# Side-chain requirements for a nanobody against UPF0235 protein CR990_00020

A protein surface built largely from β-strands, with nonpolar side chains lying among charged ones, poses a problem of desolvation. A binder gains by shielding the nonpolar groups from water, but pays for any polar group that it buries without a partner. The bacterial UPF0235 protein CR990_00020 presented such a site to the nanobody examined here.

Target sequence: MTGAANADWLEENAEGLVLRIYVQPRASRNAVAGVHDSRLKLRLAAPPVDGAANKMCLKYLAKLLKRPKSDLEIISGASSRNKRIFCRVPDAAARRAAVNGLLDLAGQGRAEHFSGP

Starting nanobody sequence: QVQLQESGGGLVQPGGSLRLSCAASGRTDDNNTMGWFRQAPGKGREFVASIIVRNGVTDYTDSVKGRFTISRDNAKNTMYLQMNNLKPEDTATYYCARTEGNLLLRRPSEYDHWGQGTQVTVSS

Computed backbone of the complex, before any changes:
């Protein structure tokens, strides 16, 4: 069972995206570090306190998604390394582009869609 | 004060479908989470599904994923649970619940308002 569009850490609806995130603080720089336990792993240059890590998590994801930080909110796990974050992207084309960009960053890029011919 | 009333329960054969409704009355806004729970005889209330009203994000217990769909009609202030491919183990009293806030919540103790329940029986 495999599929480039099937990511356990990424869901979408008509209003936006839901991301399942694993946060690793105290990094030297912000980075996407692949998938950890079916979550997108983020290394964050922030101390391991909830307020600082949460703020950096939203700031970094907003940058990756090319969306204003005000479009993002933590909907689960504010006091946990395992977080669910909603990003508002009501425009379907923008939402598609954001999904493809995130999949590429995670190293899970979508299945090749070139068809021969 | 919010009051919740479930409807749509009944007796159905395995593989059948039912749609439950939860009508909310009283003051409501979109800053809330609503959910469905179920309780079989002799057991505690079990999380089934929830929805954050403002952004439409849903959550489901594993045993109902792909079979049940939670949704909401904002104009009617009504939440639904579409239950497809019903199994005998889905037999229970189903309760709707509501709490303020925009969080995915699975524990019954996290919900402030409850309906009186509607019976779903799946039997051949």
């Amino acid at each position: 069972m495999t599929g480039a569009a099937n990511a356990d850490w990424l869901e979408e609806n008509a209003e936006g995206l839901v991301l399942r995130i694993y946060v690793q603080p105290r990094a030297s720089r912000n980075a996407v570090a692949g998938v950890h336990d079916s979550r997108l792993k983020l290394r964050l240059a922030a101390p391991p306190v909830d307020g600082a890590a949460n703020k950096m998590c939203l700031k970094y994801l907003a940058k990756l998604l090319k969306r204003p930080k005000s479009d993002l909110e933590i909907i689960s796990g504010a006091s946990s390394r395992n977080k669910r974050i909603f990003c508002r992207v009501p425009d379907a084309a923008a939402r598609r582009a954001a999904v493809n960009g995130l999949l590429d960053l995670a190293g899970q890029g979508r299945a090749e869609h070139f068809s021969g011919p | 004060q919010v009051q919740l009333q479930e409807s749509g329960g009944g007796l159905v054969q395995p593989g059948g479908s039912l749609r439950l409704s939860c009508a909310a009355s009283g003051r409501t806004d979109d800053n809330n989470t609503m959910g469905w729970f179920r309780q079989a005889p002799g057991k505690g209330r079990e999380f089934v599904a929830s929805i954050i009203v403002r952004n439409g994000v849903t959550d489901y217990t594993d045993s109902v994923k792909g079979r049940f769909t939670i949704s909401r009609d904002n104009a009617k202030n009504t939440m639904y649970l579409q239950m497809n491919n019903l199994k005998p183990e889905d037999t229970a009293t189903y309760y709707c619940a509501r709490t303020e806030g925009n969080l995915l919540l699975r524990r019954p103790s996290e919900y402030d308002h409850w309906g009186q329940g509607t019976q779903v029986t799946v039997s051949s």

At each step, a script introduced mutations into the working design, meaning the best design found up to that point. All structures and outcomes were computed, by predicting each complex and assessing its interface, and none was measured. Residues are numbered sequentially along each chain, without an antibody numbering scheme. The mutations fell in the binding loops CDR2 and CDR3, and the starting nanobody could not be placed reliably on the target.

## 1. Asn102Asp

Introduced into the binder's CDR3, Asn102Asp was a setback for predicted binding. It exchanged a neutral amide for a negatively charged carboxylate of nearly the same shape. Neither version had a dependable position on the target, so contacts could not explain the loss, and asparagine was retained.

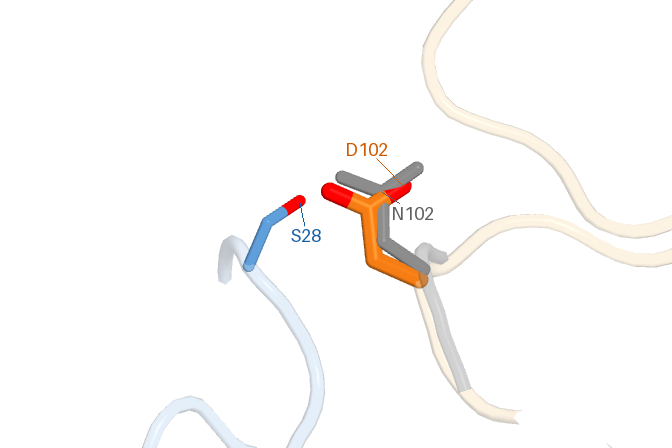
Asn102Asp is shown near target Ser28, with the old binder laid onto the new pose, the old side chain gray, the new one orange and the target blue. These views use one predicted model apiece and draw its polar contacts as dashes; the description keeps to bonds found in a majority of the models.

## 2. Leu103Ile

When Leu103Ile was modelled, it came out behind the working design. This CDR3 side chain remained nonpolar while its branch point moved closer to the backbone. The binding geometry was uncertain both before and after, and the mutation was discarded.

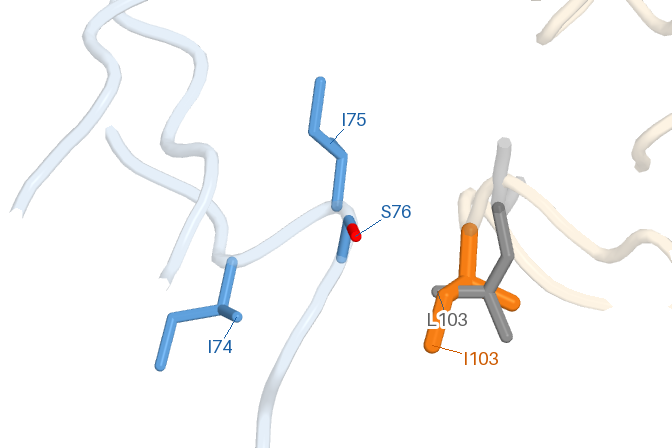
Leu103Ile is shown with target Ile74, Ile75 and Ser76.

## 3. Val57Met and Asn102Lys

Once the binder acquired Val57Met and Asn102Lys, the complex was predicted to be less stable. Methionine lengthened a nonpolar side chain in CDR2, while lysine added a positive charge to CDR3. No trustworthy interface emerged, and the pair was dropped without the loss being traceable to either member.

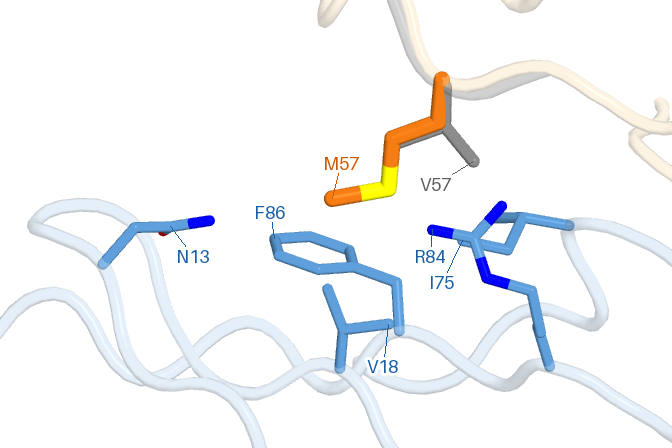
Val57Met is shown with target Asn13, Val18, Ile75, Arg84 and Phe86, the old binder laid onto the new pose.

## 4. Asn55Arg and Val57Ile

Asn55Arg and Val57Ile together lowered the binder's expected affinity relative to the working design. They gave CDR2 a long cationic side chain and a slightly larger branched one. The nanobody's placement remained unresolved, and neither mutation was kept.

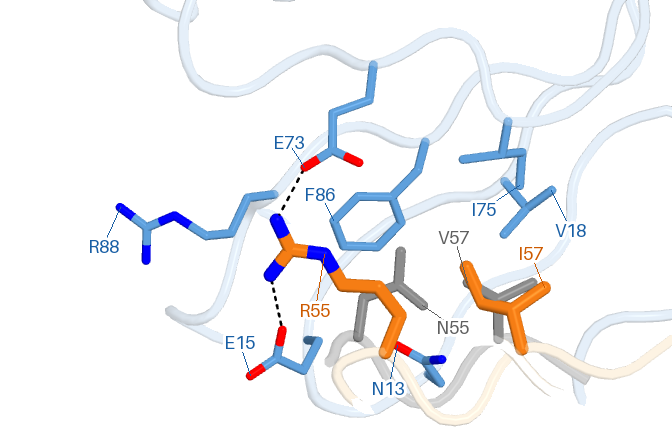
Asn55Arg and Val57Ile are shown with target Asn13, Glu15, Val18, Glu73, Ile75, Phe86 and Arg88.

## 5. Val57Leu

The Val57Leu variant was a weaker predicted binder than the working design and was set aside. As in the preceding two steps, a larger nonpolar residue at this CDR2 position came without a well-defined complex, leaving no reliable contacts to interpret.

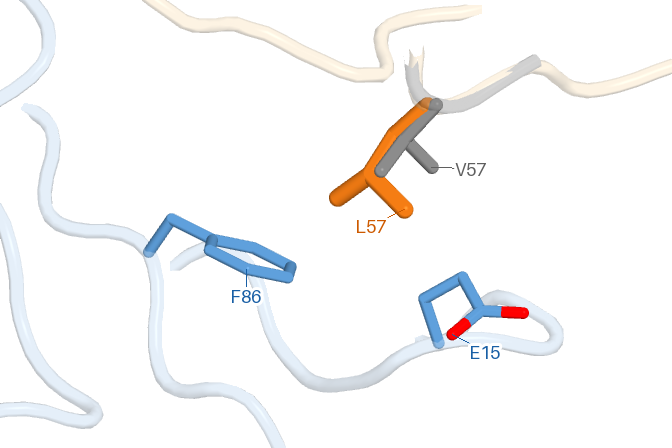
Val57Leu is shown with target Glu15 and Phe86, the old binder superimposed on the new pose.

## 6. Asn102His

Asn102His registered as a regression in computed binding. The imidazole ring could in principle donate and accept hydrogen bonds, like the amide it replaced, but neither had an identifiable partner on the target. The working design kept Asn102.

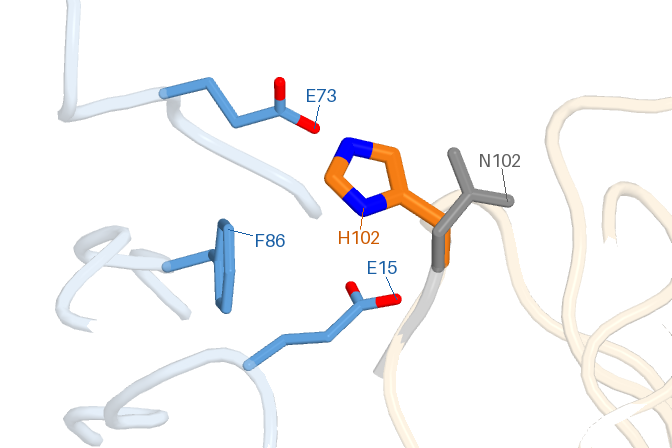
Asn102His is shown with target Glu15, Glu73 and Phe86, the old binder laid onto the new pose.

## 7. Leu103Glu

Placed in CDR3, Leu103Glu set predicted binding back. A carboxylate is much more costly to remove from water than a leucine side chain, although the orientation was too uncertain to show whether that mattered here. The mutation was not carried forward.

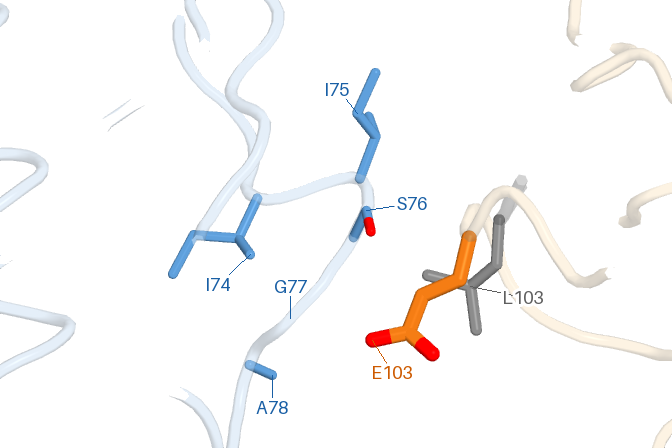
Leu103Glu is shown with target Ile74, Ile75, Ser76, Gly77 and Ala78.

## 8. Asn102Phe

In the calculations, Asn102Phe fell behind the working design. The aromatic ring added nonpolar surface to CDR3 but yielded no credible binding mode. Acidic, basic and aromatic replacements had thus all fared worse than Asn102, and the starting sequence remained the working design.

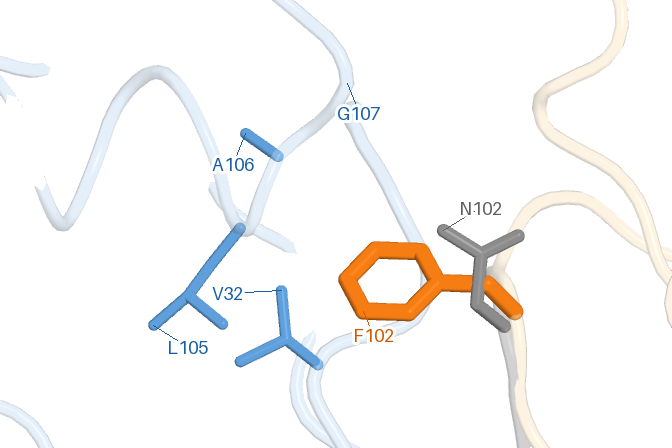
Asn102Phe is shown with target Val32, Leu105, Ala106 and Gly107, the old binder superimposed on the new pose.

## 9. Leu103Arg

With Leu103Arg, the complex was predicted to be far more stable, and this variant became the working design. Whereas Leu103 had no assignable contacts, the binder's Arg103 formed a hydrogen bond to the backbone of target Ile74. Arginine carries hydrogen-bond donors at the end of a long side chain, which leucine, isoleucine and glutamate lack, and these plausibly helped to fix this orientation.

The surrounding interface could now be described. Binder Leu104 made a backbone-to-backbone hydrogen bond with target Ile75 and lay against Ile75 and Arg84. In CDR2, Val57 covered the target's Val18, Ile75 and Phe86, while binder Asn55 touched Phe86 and hydrogen-bonded through its own backbone to target Asn13.

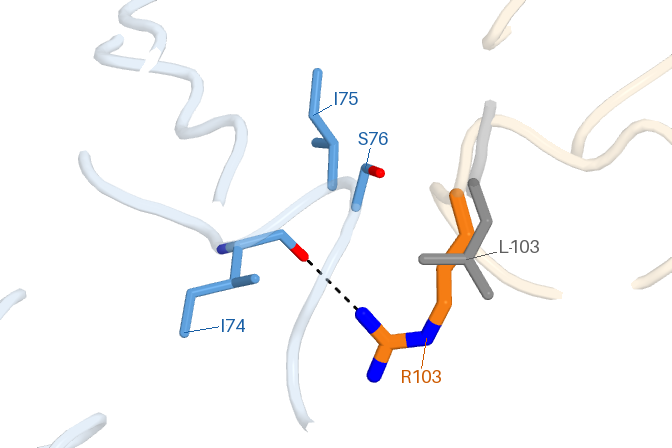
Leu103Arg is shown with target Ile74, Ile75 and Ser76.

## 10. Val57Ser and Arg103Glu

Val57Ser and Arg103Glu left the binder's expected affinity about equal to that of the working design. The nanobody, however, sat differently on the target. Ser57 had no persistent contact in place of valine's nonpolar packing, and position 103 exchanged its hydrogen bond to target Ile74 for salt bridges with target Arg29 and Arg43.

Charge pairing may have compensated for the lost contacts. Since Glu103 had been unfavorable alongside Val57 in step 7, its value appeared to depend on the rest of the binder. The working design retained Val57 and Arg103.

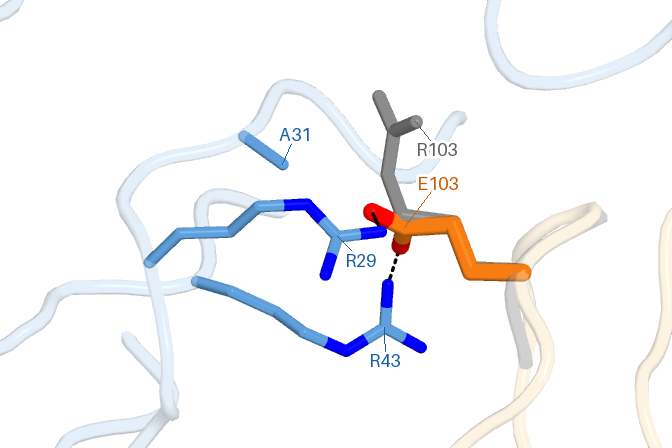
Arg103Glu is shown with target Arg29, Ala31 and Arg43, the old binder laid onto the new pose.

## 11. Thr58Ile

The Thr58Ile variant was essentially no different from the working design in predicted binding. Although this CDR2 position adjoined Val57, neither threonine nor isoleucine engaged the target consistently. The added nonpolar surface presumably had nothing to cover, and Thr58 stayed.

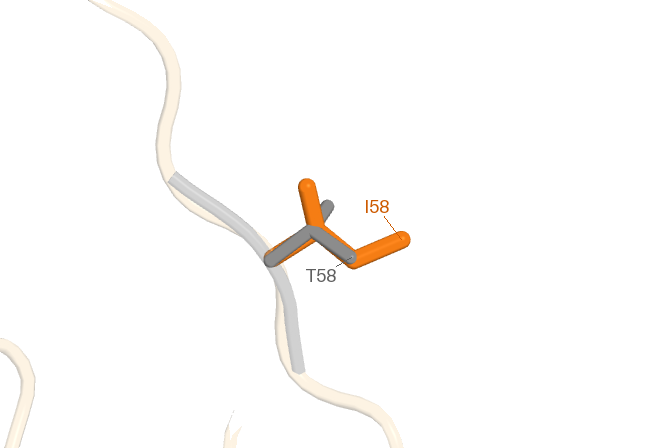
Thr58Ile is shown with no target residue close enough to be drawn.

## 12. Thr99Val

Thr99Val registered no appreciable change in computed binding. It replaced a hydroxyl with a methyl group in CDR3 while preserving the branched shape. Neither residue maintained contact with the target, consistent with the neutral result, and the mutation was not adopted.

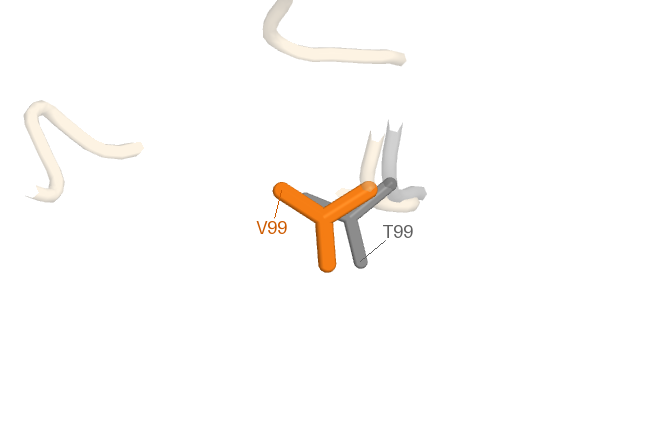
Thr99Val is shown without target residues, none being near enough to draw.

## 13. Val57Thr and Leu104Tyr

Introduced together, Val57Thr and Leu104Tyr were a severe setback for predicted binding. Binder Val57 had rested on target Val18, Ile75 and Phe86, and binder Leu104 had combined backbone bonding to Ile75 with packing against Ile75 and Arg84. After mutation, the nanobody could no longer be positioned with confidence.

Threonine may have brought a hydroxyl onto a nonpolar patch, or tyrosine may have been too bulky to preserve the backbone pairing. Neither mutation was examined alone, so their effects could not be separated, and both were rejected.

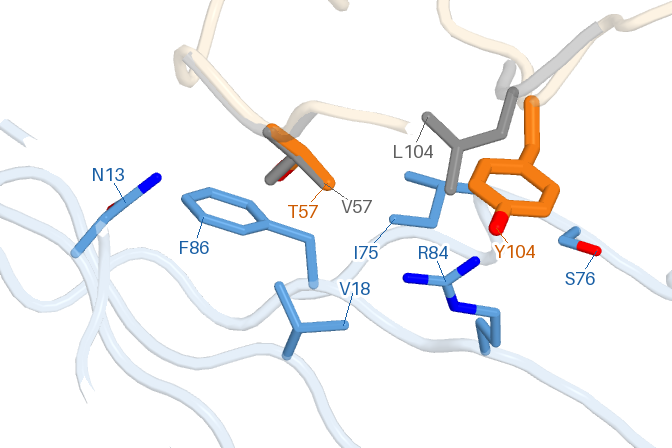
Leu104Tyr and Val57Thr are shown with target Asn13, Val18, Ile75, Ser76, Arg84 and Phe86, the variant laid onto the earlier design's pose.

## 14. Asn55Tyr and Glu100Asp

When Asn55Tyr and Glu100Asp were modelled, the variant came out far ahead of the working design and replaced it. Binder Tyr55 preserved asparagine's backbone hydrogen bond to target Asn13 and its contact with Phe86, while adding packing against Ile75 and a hydrogen bond to Glu73. Elsewhere, binder Leu104 gained contact with target Ser76.

Tyrosine seemed suited to this boundary between nonpolar and charged surface, since its ring could cover the former while its hydroxyl reached a carboxylate. In CDR3, neither Glu100 nor the shorter Asp100 had a lasting target contact. The contacts therefore pointed toward position 55, but no variant isolated the gain, and Asp100 could have contributed indirectly.

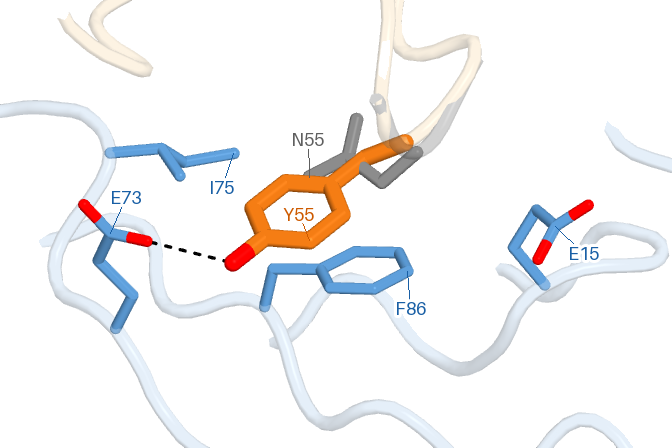
Asn55Tyr is shown with target Glu15, Glu73, Ile75 and Phe86.

## 15. Tyr55Gly

Once the binder acquired Tyr55Gly, the complex was predicted to be far less stable. Glycine removed the ring that had met target Ile75 and Phe86 and the hydroxyl that had reached Glu73, and no reliable binding geometry remained. This supported an important role for the tyrosine side chain, although greater flexibility in CDR2 could also have contributed. Tyr55 was retained.

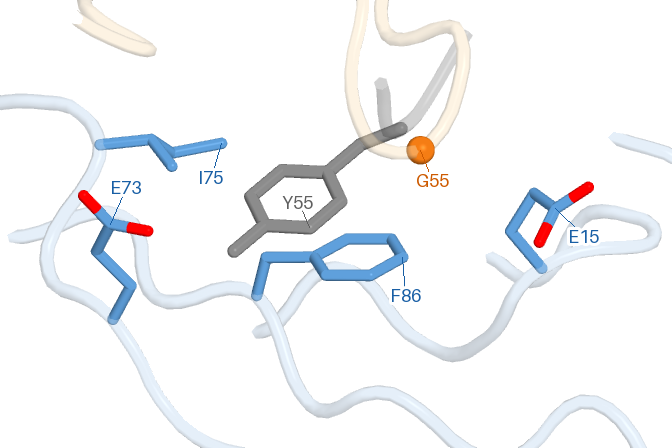
Tyr55Gly is shown with target Glu15, Glu73, Ile75 and Phe86, the variant laid onto the earlier design's pose.

## 16. Arg107Gly

Arg107Gly left the binder's expected affinity about level with that of the working design. Neither residue at this CDR3 position held a regular contact with the target. Binder Leu104 lost its packing against target Ser76, which suggested that this contact mattered little. The mutation was not kept.

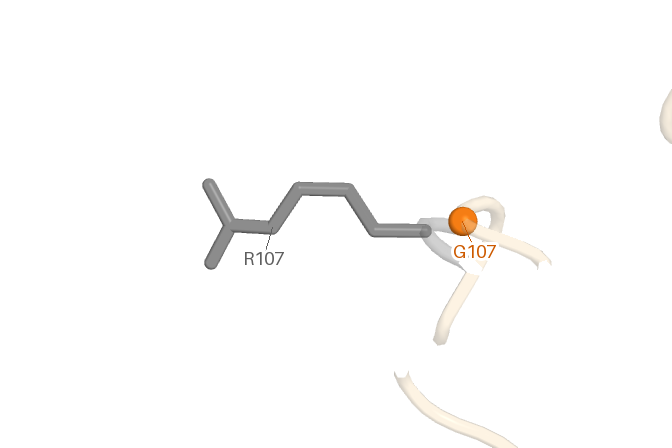
Arg107Gly is shown with no target residue near enough to appear.

## The resulting design and the demands of the site

The best design overall carried Asn55Tyr, Glu100Asp and Leu103Arg. It was predicted to bind far better than the starting nanobody, although confidence in its modelled interface was only moderate.

Final nanobody sequence: QVQLQESGGGLVQPGGSLRLSCAASGRTDDNNTMGWFRQAPGKGREFVASIIVRYGVTDYTDSVKGRFTISRDNAKNTMYLQMNNLKPEDTATYYCARTDGNRLLRRPSEYDHWGQGTQVTVSS

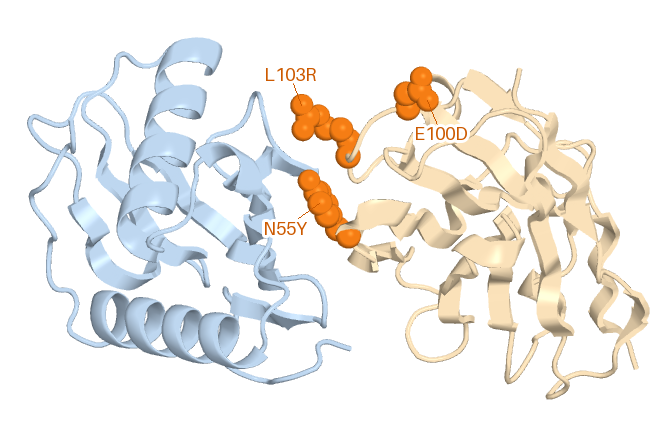
The whole final complex is shown with the target pale blue, the binder pale orange and the side chains that differ from the start as orange spheres.

The predictions favored a binder that surrounded target Ile75 with nonpolar side chains and supplied hydrogen bonds to the strand bearing it. In CDR2, this meant Ile52 against Ile75, a compact nonpolar valine at position 57 over target Val18, Ile75 and Phe86, and a tyrosine at position 55 that combined aromatic packing with a hydrogen bond to target Glu73. In CDR3, it meant a neutral amide at position 102, which also touched and hydrogen-bonded to Glu73, a long arginine donor at 103 for the backbone of target Ile74, and leucine at 104, its backbone paired with that of Ile75. Support for Ile52 came from contacts alone, and alternatives to Asn102 were examined only before a defined complex had appeared.

The predictions argued against removing the side chain at binder position 55, and against combining a polar threonine at 57 with a bulky tyrosine at 104. Variants with larger residues at 57 also fared worse in the starting background, while the mutations at 58, 99 and 107, which lacked sustained target contact, offered no advantage. The favored side chains covered the nonpolar patch and gave its polar border partners for hydrogen bonding.